# Designing a minibinder for a DUF305 domain-containing protein

The target is a DUF305 domain-containing protein from Micrococcaceae, possibly a single domain of it.

Target sequence: MNEHGEHAMDIMKKHDPQSYAQIEDPESYFSALGEDIQQQIWDLSDQLIPTRGEEPPLEYVGLVNMAKFRARGQVYQETIYASIPPEPEEMEEMQPPPSEEQ

Starting binder: DPPSSRSLLARLQRRARRRIRELLAQLRRRSGDPRAAAAYRRIARMVRRARTPTQSQEILRDLYRALRR

Predicted structure:
């Protein structure tokens, strides 16, 4: 299990234990989820990395590193940190519910 | 009992199903390659049979491998 899977498991145990309890094989699930998260980070990083143009090599490396950093943060926000509920007293002022399931 | 639509597991499953659909479409577009066509048929069958969140994640793993060649 990679670091993403371990972190996802810890977050779900803490913030949504009912979801955690519904997973029939947590070790397998989070191991595979961790690999999926890593792949999503790579895919998003590729989209965020600018096409190499005329910039100096060191500047380009900086752009690539920034893209990777941003990709990780965005994927974590959309997966591991997604749907951590707001404080209970805020439910009526709400974010919209998920509009559809897929 | 299905998870509520707001649960973390439900959101992860919706995201996984969307990604499976996208990656399966990518693999289908490679059907001129016999290996990709065979992988597409195998994985599409796994998608139809999947019943658990773990199976969804295993399908994603197989799709990533098939798309890497």
């Amino acid at each position: 299990m990679n670091e993403h899977g371990e972190h996802a498991m810890d977050i779900m145990k803490k913030h949504d234990p009912q979801s955690y309890a519904q997973i029939e094989d947590p070790e397998s699930y989070f191991s595979a989820l961790g690999e999926d998260i890593q792949q999503q980070i790579w895919d998003l990083s590729d989209q965020l990395i600018p096409t190499r143009g005329e910039e100096p090599p060191l500047e380009y490396v900086g752009l690539v590193n920034m893209a990777k950093f941003r990709a990780r943060g965005q994927v974590y926000q959309e997966t591991i940190y997604a749907s951590i509920p707001p404080e209970p007293e805020e439910m009526e002022e709400m974010q919209p519910p998920p509009s559809e399931e897929q | 009992d299905p998870p509520s639509s707001r649960s973390l597991l439900a959101r992860l499953q919706r995201r996984a199903r969307r990604r499976i659909r996208e990656l399966l479409a990518q693999l289908r577009r490679r059907s001129g390659d016999p290996r990709a066509a065979a992988a597409y048929r195998r994985i599409a069958r796994m998608v139809r049979r999947a019943r658990t969140p773990t199976q969804s994640q295993e399908i994603l793993r197989d799709l990533y491998r098939a798309l890497r060649r």

All structures and effects described here are computed predictions and may not reflect real binding.

## Q57→A

The predicted effect of Q57→A on affinity is essentially none. In the binder's third helix, Q57 rests against target Y29 and L33. Alanine reaches only Y29, which suggests that the L33 contact is dispensable. The starting binder remains the parent sequence, on which new variants are built.

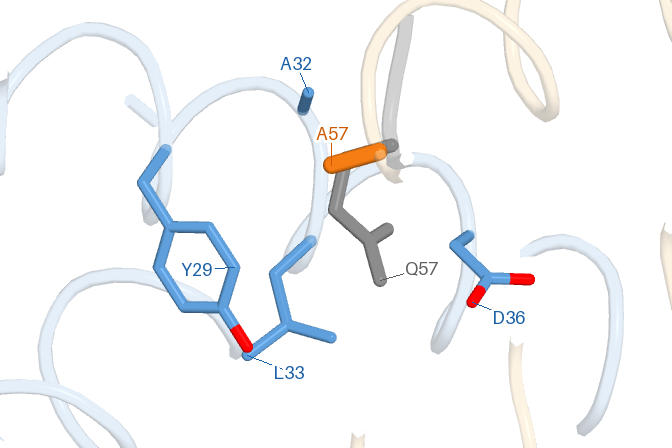
Q57→A, with the old side chain gray, the new one orange, and target Y29, A32, L33 and D36 blue. Here and below, any dashes link polar atoms that lie close in one sampled model; the text follows the consensus of the predictions, so the two can differ.

## D1→E

Next is D1→E, and this variant is expected to bind about as tightly as the parent sequence. Neither acidic side chain makes lasting contact with the target from the binder's N-terminal loop, and D1 stays.

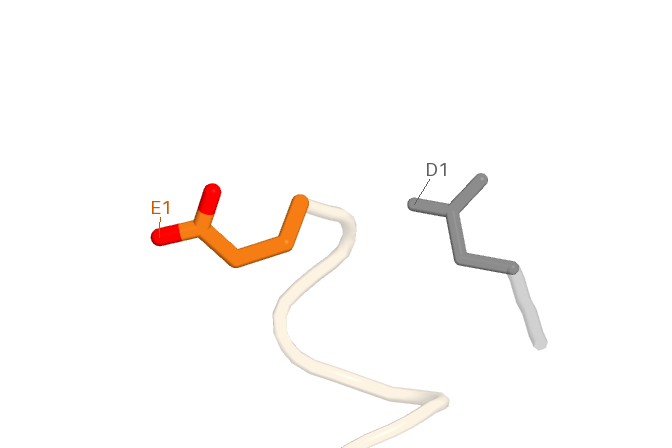
D1→E, with the old binder laid onto the new pose and no target residue close enough to draw.

## R19→L and Q57→I

What R19→L and Q57→I do to predicted binding is weaken it sharply. R19, in the binder's first helix, forms salt bridges with target D36 and D43, which leucine cannot make. That loss is a plausible cause, but the variant has no reliable bound pose, and isoleucine at 57 may also contribute. Both are dropped.

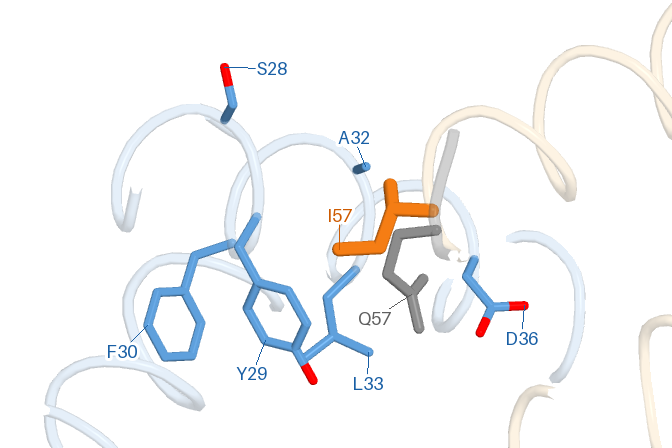
Q57→I laid onto the earlier pose, with target S28, Y29, F30, A32, L33 and D36.

## R6→V

Carrying R6→V, the binder is predicted to be little different from the parent sequence. This loop position only grazes target S83 with either side chain, so there seems little to gain or lose. R6 stays.

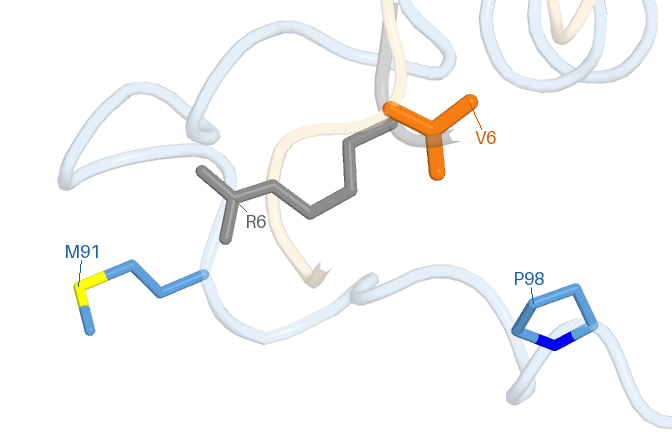
R6→V, with target M91 and P98.

## Q13→S and T54→Y

When it comes to Q13→S and T54→Y, modelled binding gets much worse. Binder T54, in helix 3, sits against target S28 and Y29, whereas tyrosine meets M12, I23 and Y29 in a shifted pose. Position 13, in helix 1, moves from the edge of target Y29 to E78.

Binder L9 also loses its backbone hydrogen bond to target S19, while binder R11 and P53 leave target S83 and Y29, respectively. Tyrosine may be too bulky for the original fit, though neither substitution is tested alone. Neither is kept.

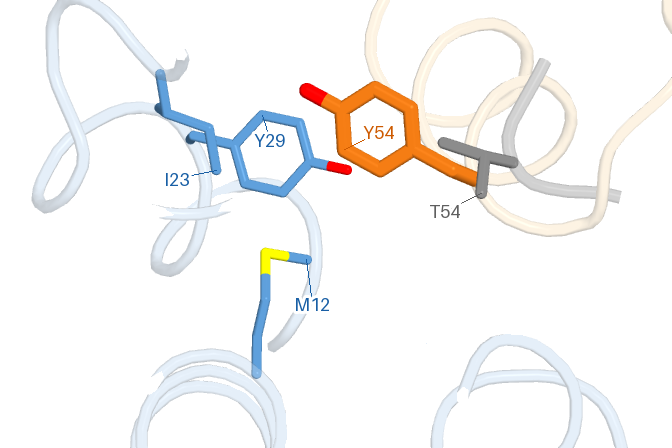
T54→Y, with the old binder laid onto the new pose beside target M12, I23 and Y29.

## R19→H

The expected effect of R19→H on affinity is strongly detrimental, and no dependable pose emerges. Histidine is shorter than arginine and mostly neutral, so it probably cannot replace the salt bridges to target D36 and D43. R19 stays.

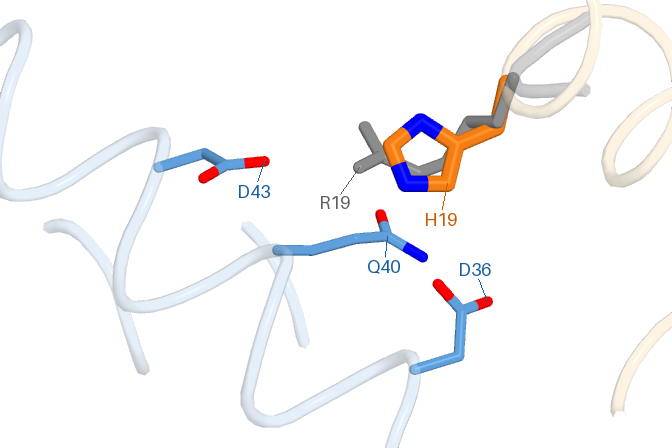
R19→H laid onto the earlier pose, with target D36, Q40 and D43.

## T52→I

Here the substitution is T52→I, and the result is a far looser predicted binder than the parent sequence. Binder T52 lies in a loop and only brushes target E24, yet the variant cannot be placed with confidence. The contacts do not explain this loss. T52 is retained.

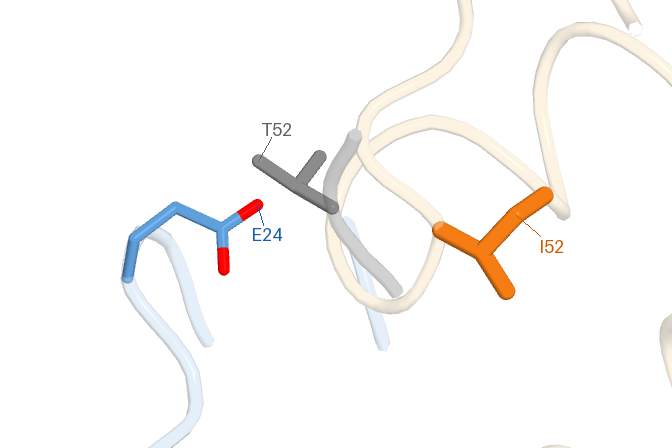
T52→I laid onto the earlier pose, with target E24.

## Y64→N

What Y64→N does to computed binding is strengthen it. In the binder's third helix, tyrosine hydrogen-bonds to target D36 and lies against D36 and Q39. Asparagine preserves the hydrogen bond and the Q39 contact, while binder L60 now settles against D36. A smaller polar side chain may let the helix fit more snugly. This variant becomes the parent sequence.

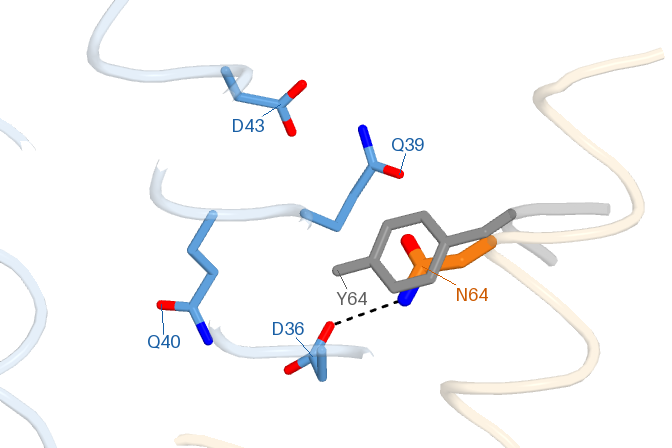
Y64→N, with target D36, Q39, Q40 and D43.

## L8→F and E58→V

With L8→F and E58→V, the binder is predicted to be stronger than the parent sequence. L8, in helix 1, touches target M12, D16 and S83. Phenylalanine keeps these and extends to the hydrophobic I11, I80, I84 and P85, and a backbone hydrogen bond to target S19 joins the one to D16. In helix 3, position 58 trades a hydrogen bond to target S28 for a glancing contact with A32.

Elsewhere, binder L12 moves from target T79 to S83, binder R61 shifts its packing from target A32 to E35, and binder R11 leaves target A82. Fuller occupation of a hydrophobic pocket could explain the gain, but the two substitutions are not separated here. Both join N64 in the parent sequence.

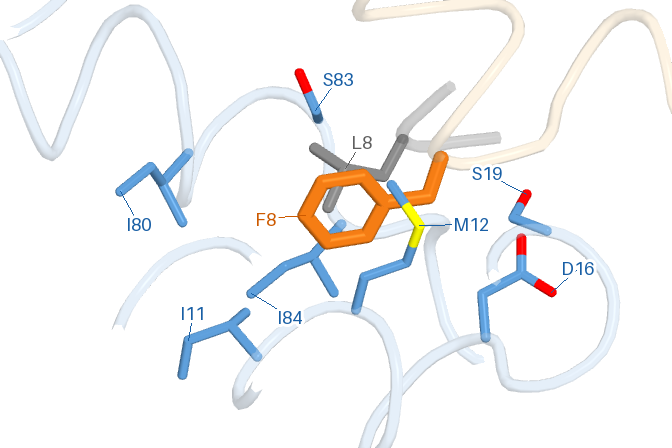
L8→F, with target I11, M12, D16, S19, I80, S83 and I84.

## F8→R and L9→V

As for F8→R and L9→V, predicted binding gets far worse. Binder F8 fills its pocket and L9 lies against target S19, I23 and Y29, but neither replacement holds a steady contact. The pose shifts, taking binder R11 and L12 off target S83 and binder R15 off target T79. A charge probably suits the pocket poorly, and valine may lack leucine's reach. Both are discarded.

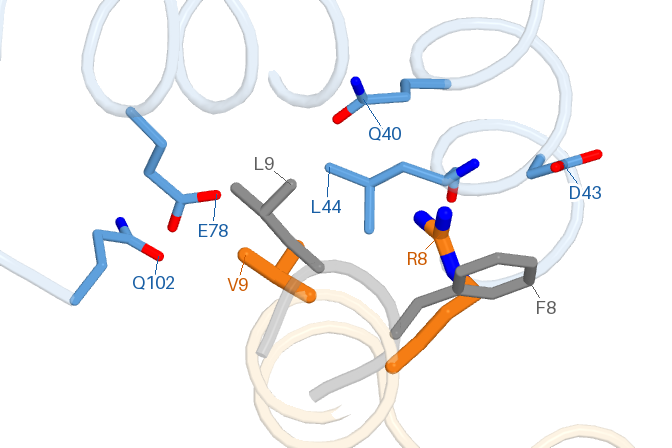
F8→R and L9→V, with the old binder laid onto the new pose beside target Q40, D43, L44, E78 and Q102.

## F8→W and T54→I

The computed effect of F8→W and T54→I on affinity is severely detrimental, and the pose becomes uncertain. Tryptophan may overfill the pocket, or isoleucine may fit poorly where threonine meets target S28 and Y29. The parent sequence is unchanged.

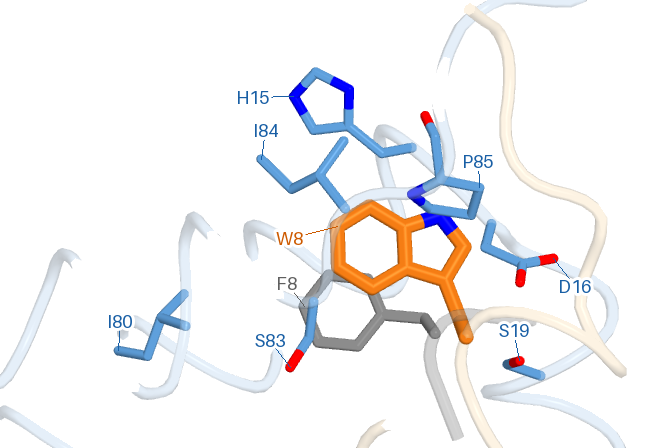
F8→W laid onto the earlier pose, with target H15, D16, S19, I80, S83, I84 and P85.

## F8→I and T54→S

This variant pairs F8→I with T54→S and is expected to bind more loosely than the parent sequence. Isoleucine keeps the backbone hydrogen bonds but loses target I11, I80, I84 and P85, and binder L12 slips from target S83 back to T79. Serine leaves target S28, stays against Y29, and gains hydrogen bonds to E24 and the backbone of D25. These new bonds apparently do not make up for the lost packing, and neither substitution is kept.

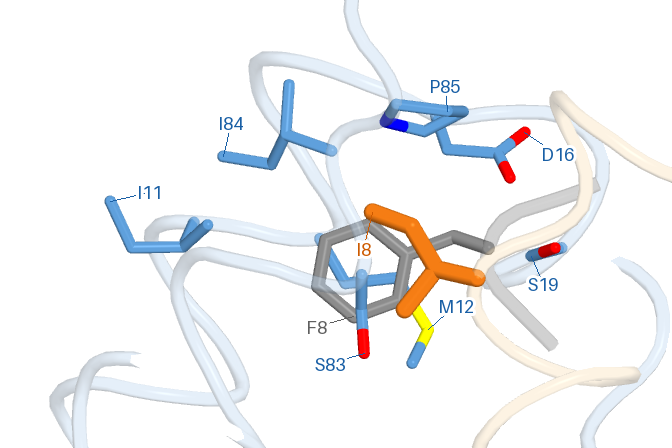
F8→I, with target I11, M12, D16, S19, S83, I84 and P85.

## R15→M

What R15→M does to predicted binding is leave it roughly as is. R15, in the binder's first helix, lies along target E78 and T79, while methionine touches only T79. The charge seems unnecessary here, but with nothing gained, R15 stays.

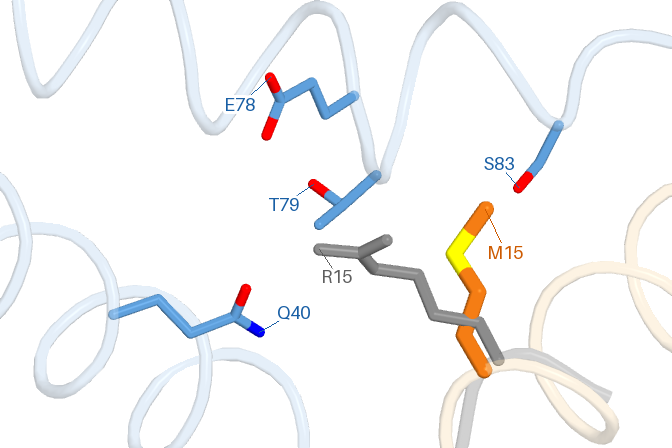
R15→M, with target Q40, E78, T79 and S83.

## R65→H

Carrying R65→H, the binder is expected to hold about as well as the parent sequence. This helix 3 arginine forms a salt bridge with target E35, which histidine hardly reaches. The bridge appears to add little, perhaps because binder R61 also contacts E35. R65 is retained.

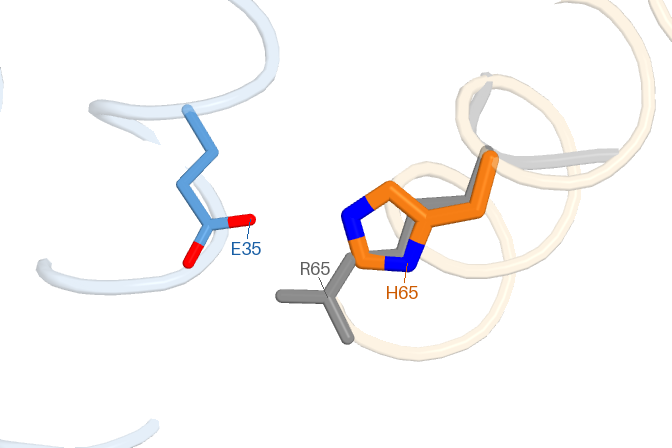
R65→H, with target E35.

## F8→V

When it comes to F8→V, computed binding gets much worse, with no trustworthy pose. Valine is probably too short to span the pocket from target M12 to I84, and its branched shape is less favorable in a helix. This lone substitution shows that the prediction depends heavily on binder F8, which stays.

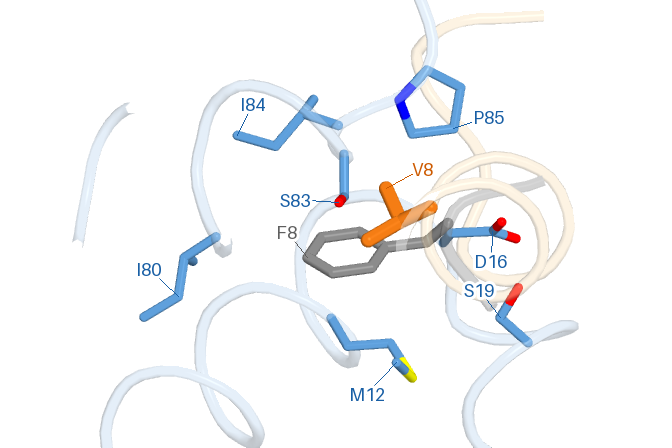
F8→V laid onto the earlier pose, with target M12, D16, S19, I80, S83, I84 and P85.

## F8→V and T52→R

The predicted effect of F8→V with T52→R is strongly detrimental, and the binder's placement is again unreliable. Arginine in the loop near target E24 could in principle form a salt bridge, but it does not rescue the loss of phenylalanine. Both are dropped.

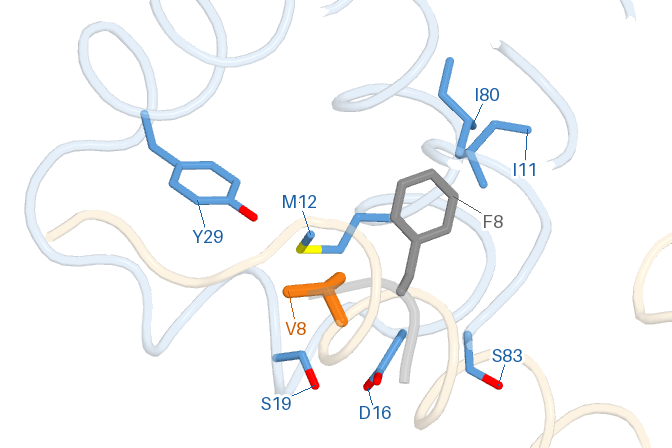
F8→V, with target I11, M12, D16, S19, Y29, I80 and S83.

## Q57→M

Under evaluation is Q57→M, and the modelled binder is about as tight as the parent sequence. Methionine keeps target Y29 and L33 and adds A32. Binder Q13 gains a hydrogen bond to target Y29, while binder R19 loses its packing against target D36. These changes may offset each other, and Q57 stays.

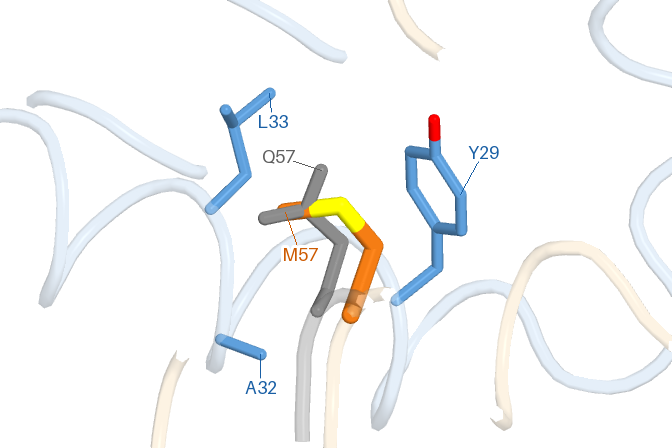
Q57→M, with target Y29, A32 and L33.

## L9→T and R19→L

What L9→T and R19→L do to expected binding is weaken it greatly, leaving no well-defined pose. Threonine offers less hydrophobic surface to target I23 and Y29, and leucine cannot form the salt bridge to target D36. Either helix 1 substitution could be responsible, and neither is kept.

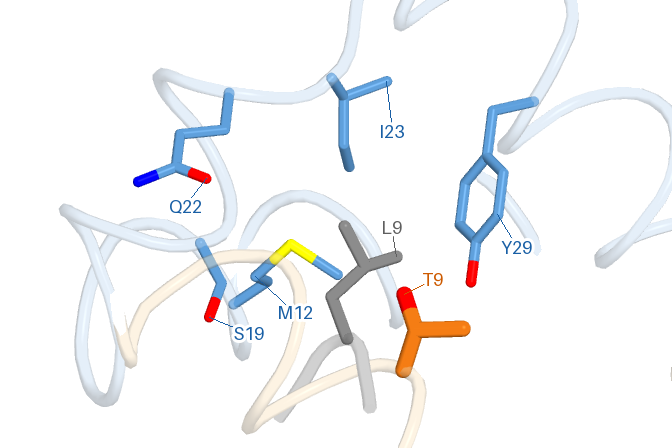
L9→T, with target M12, S19, Q22, I23 and Y29.

## The final design

The best design carries L8→F, E58→V and Y64→N. It is predicted to bind far better than the starting binder, through a confidently modelled interface.

Final binder: DPPSSRSFLARLQRRARRRIRELLAQLRRRSGDPRAAAAYRRIARMVRRARTPTQSQVILRDLNRALRR

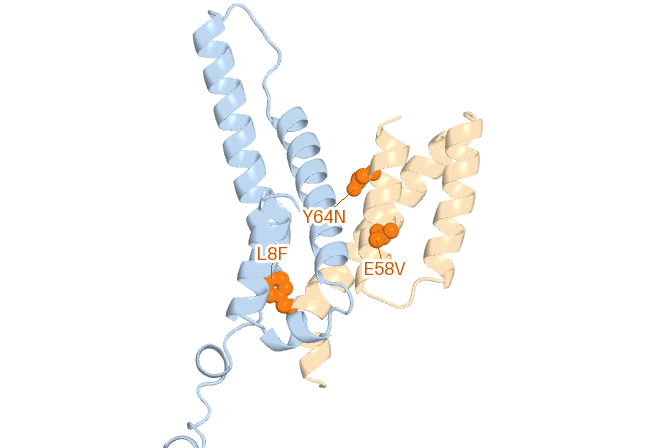
The final complex, with the target pale blue, the binder pale orange, and side chains that differ from the start as orange spheres.

## What this target wants from a binder

In the binder's first helix, the predictions favor phenylalanine at position 8, in the pocket lined by target I11, M12, I80, I84 and P85, and arginine at 19, facing the acidic target D36. Valine at 8 or histidine at 19 is enough to cause a large loss. Leucine at 9, against target I23 and Y29, also looks worth preserving, although it is only replaced alongside other substitutions.

In the third helix, they favor the compact, polar asparagine over tyrosine at 64, where it hydrogen-bonds to target D36. Threonine is the safest choice at binder 54, beside target S28 and Y29, and at loop position 52, where isoleucine is costly for unclear reasons. Binder positions 1, 6, 15, 57 and 65 tolerate the single substitutions tried, without improving.

Overall, the predictions argue against shrinking the side chain at 8 or removing the long, positive one at 19. Less certainly, because the evidence comes from paired substitutions, they also disfavor charge or extra bulk at 8 and larger side chains at 54.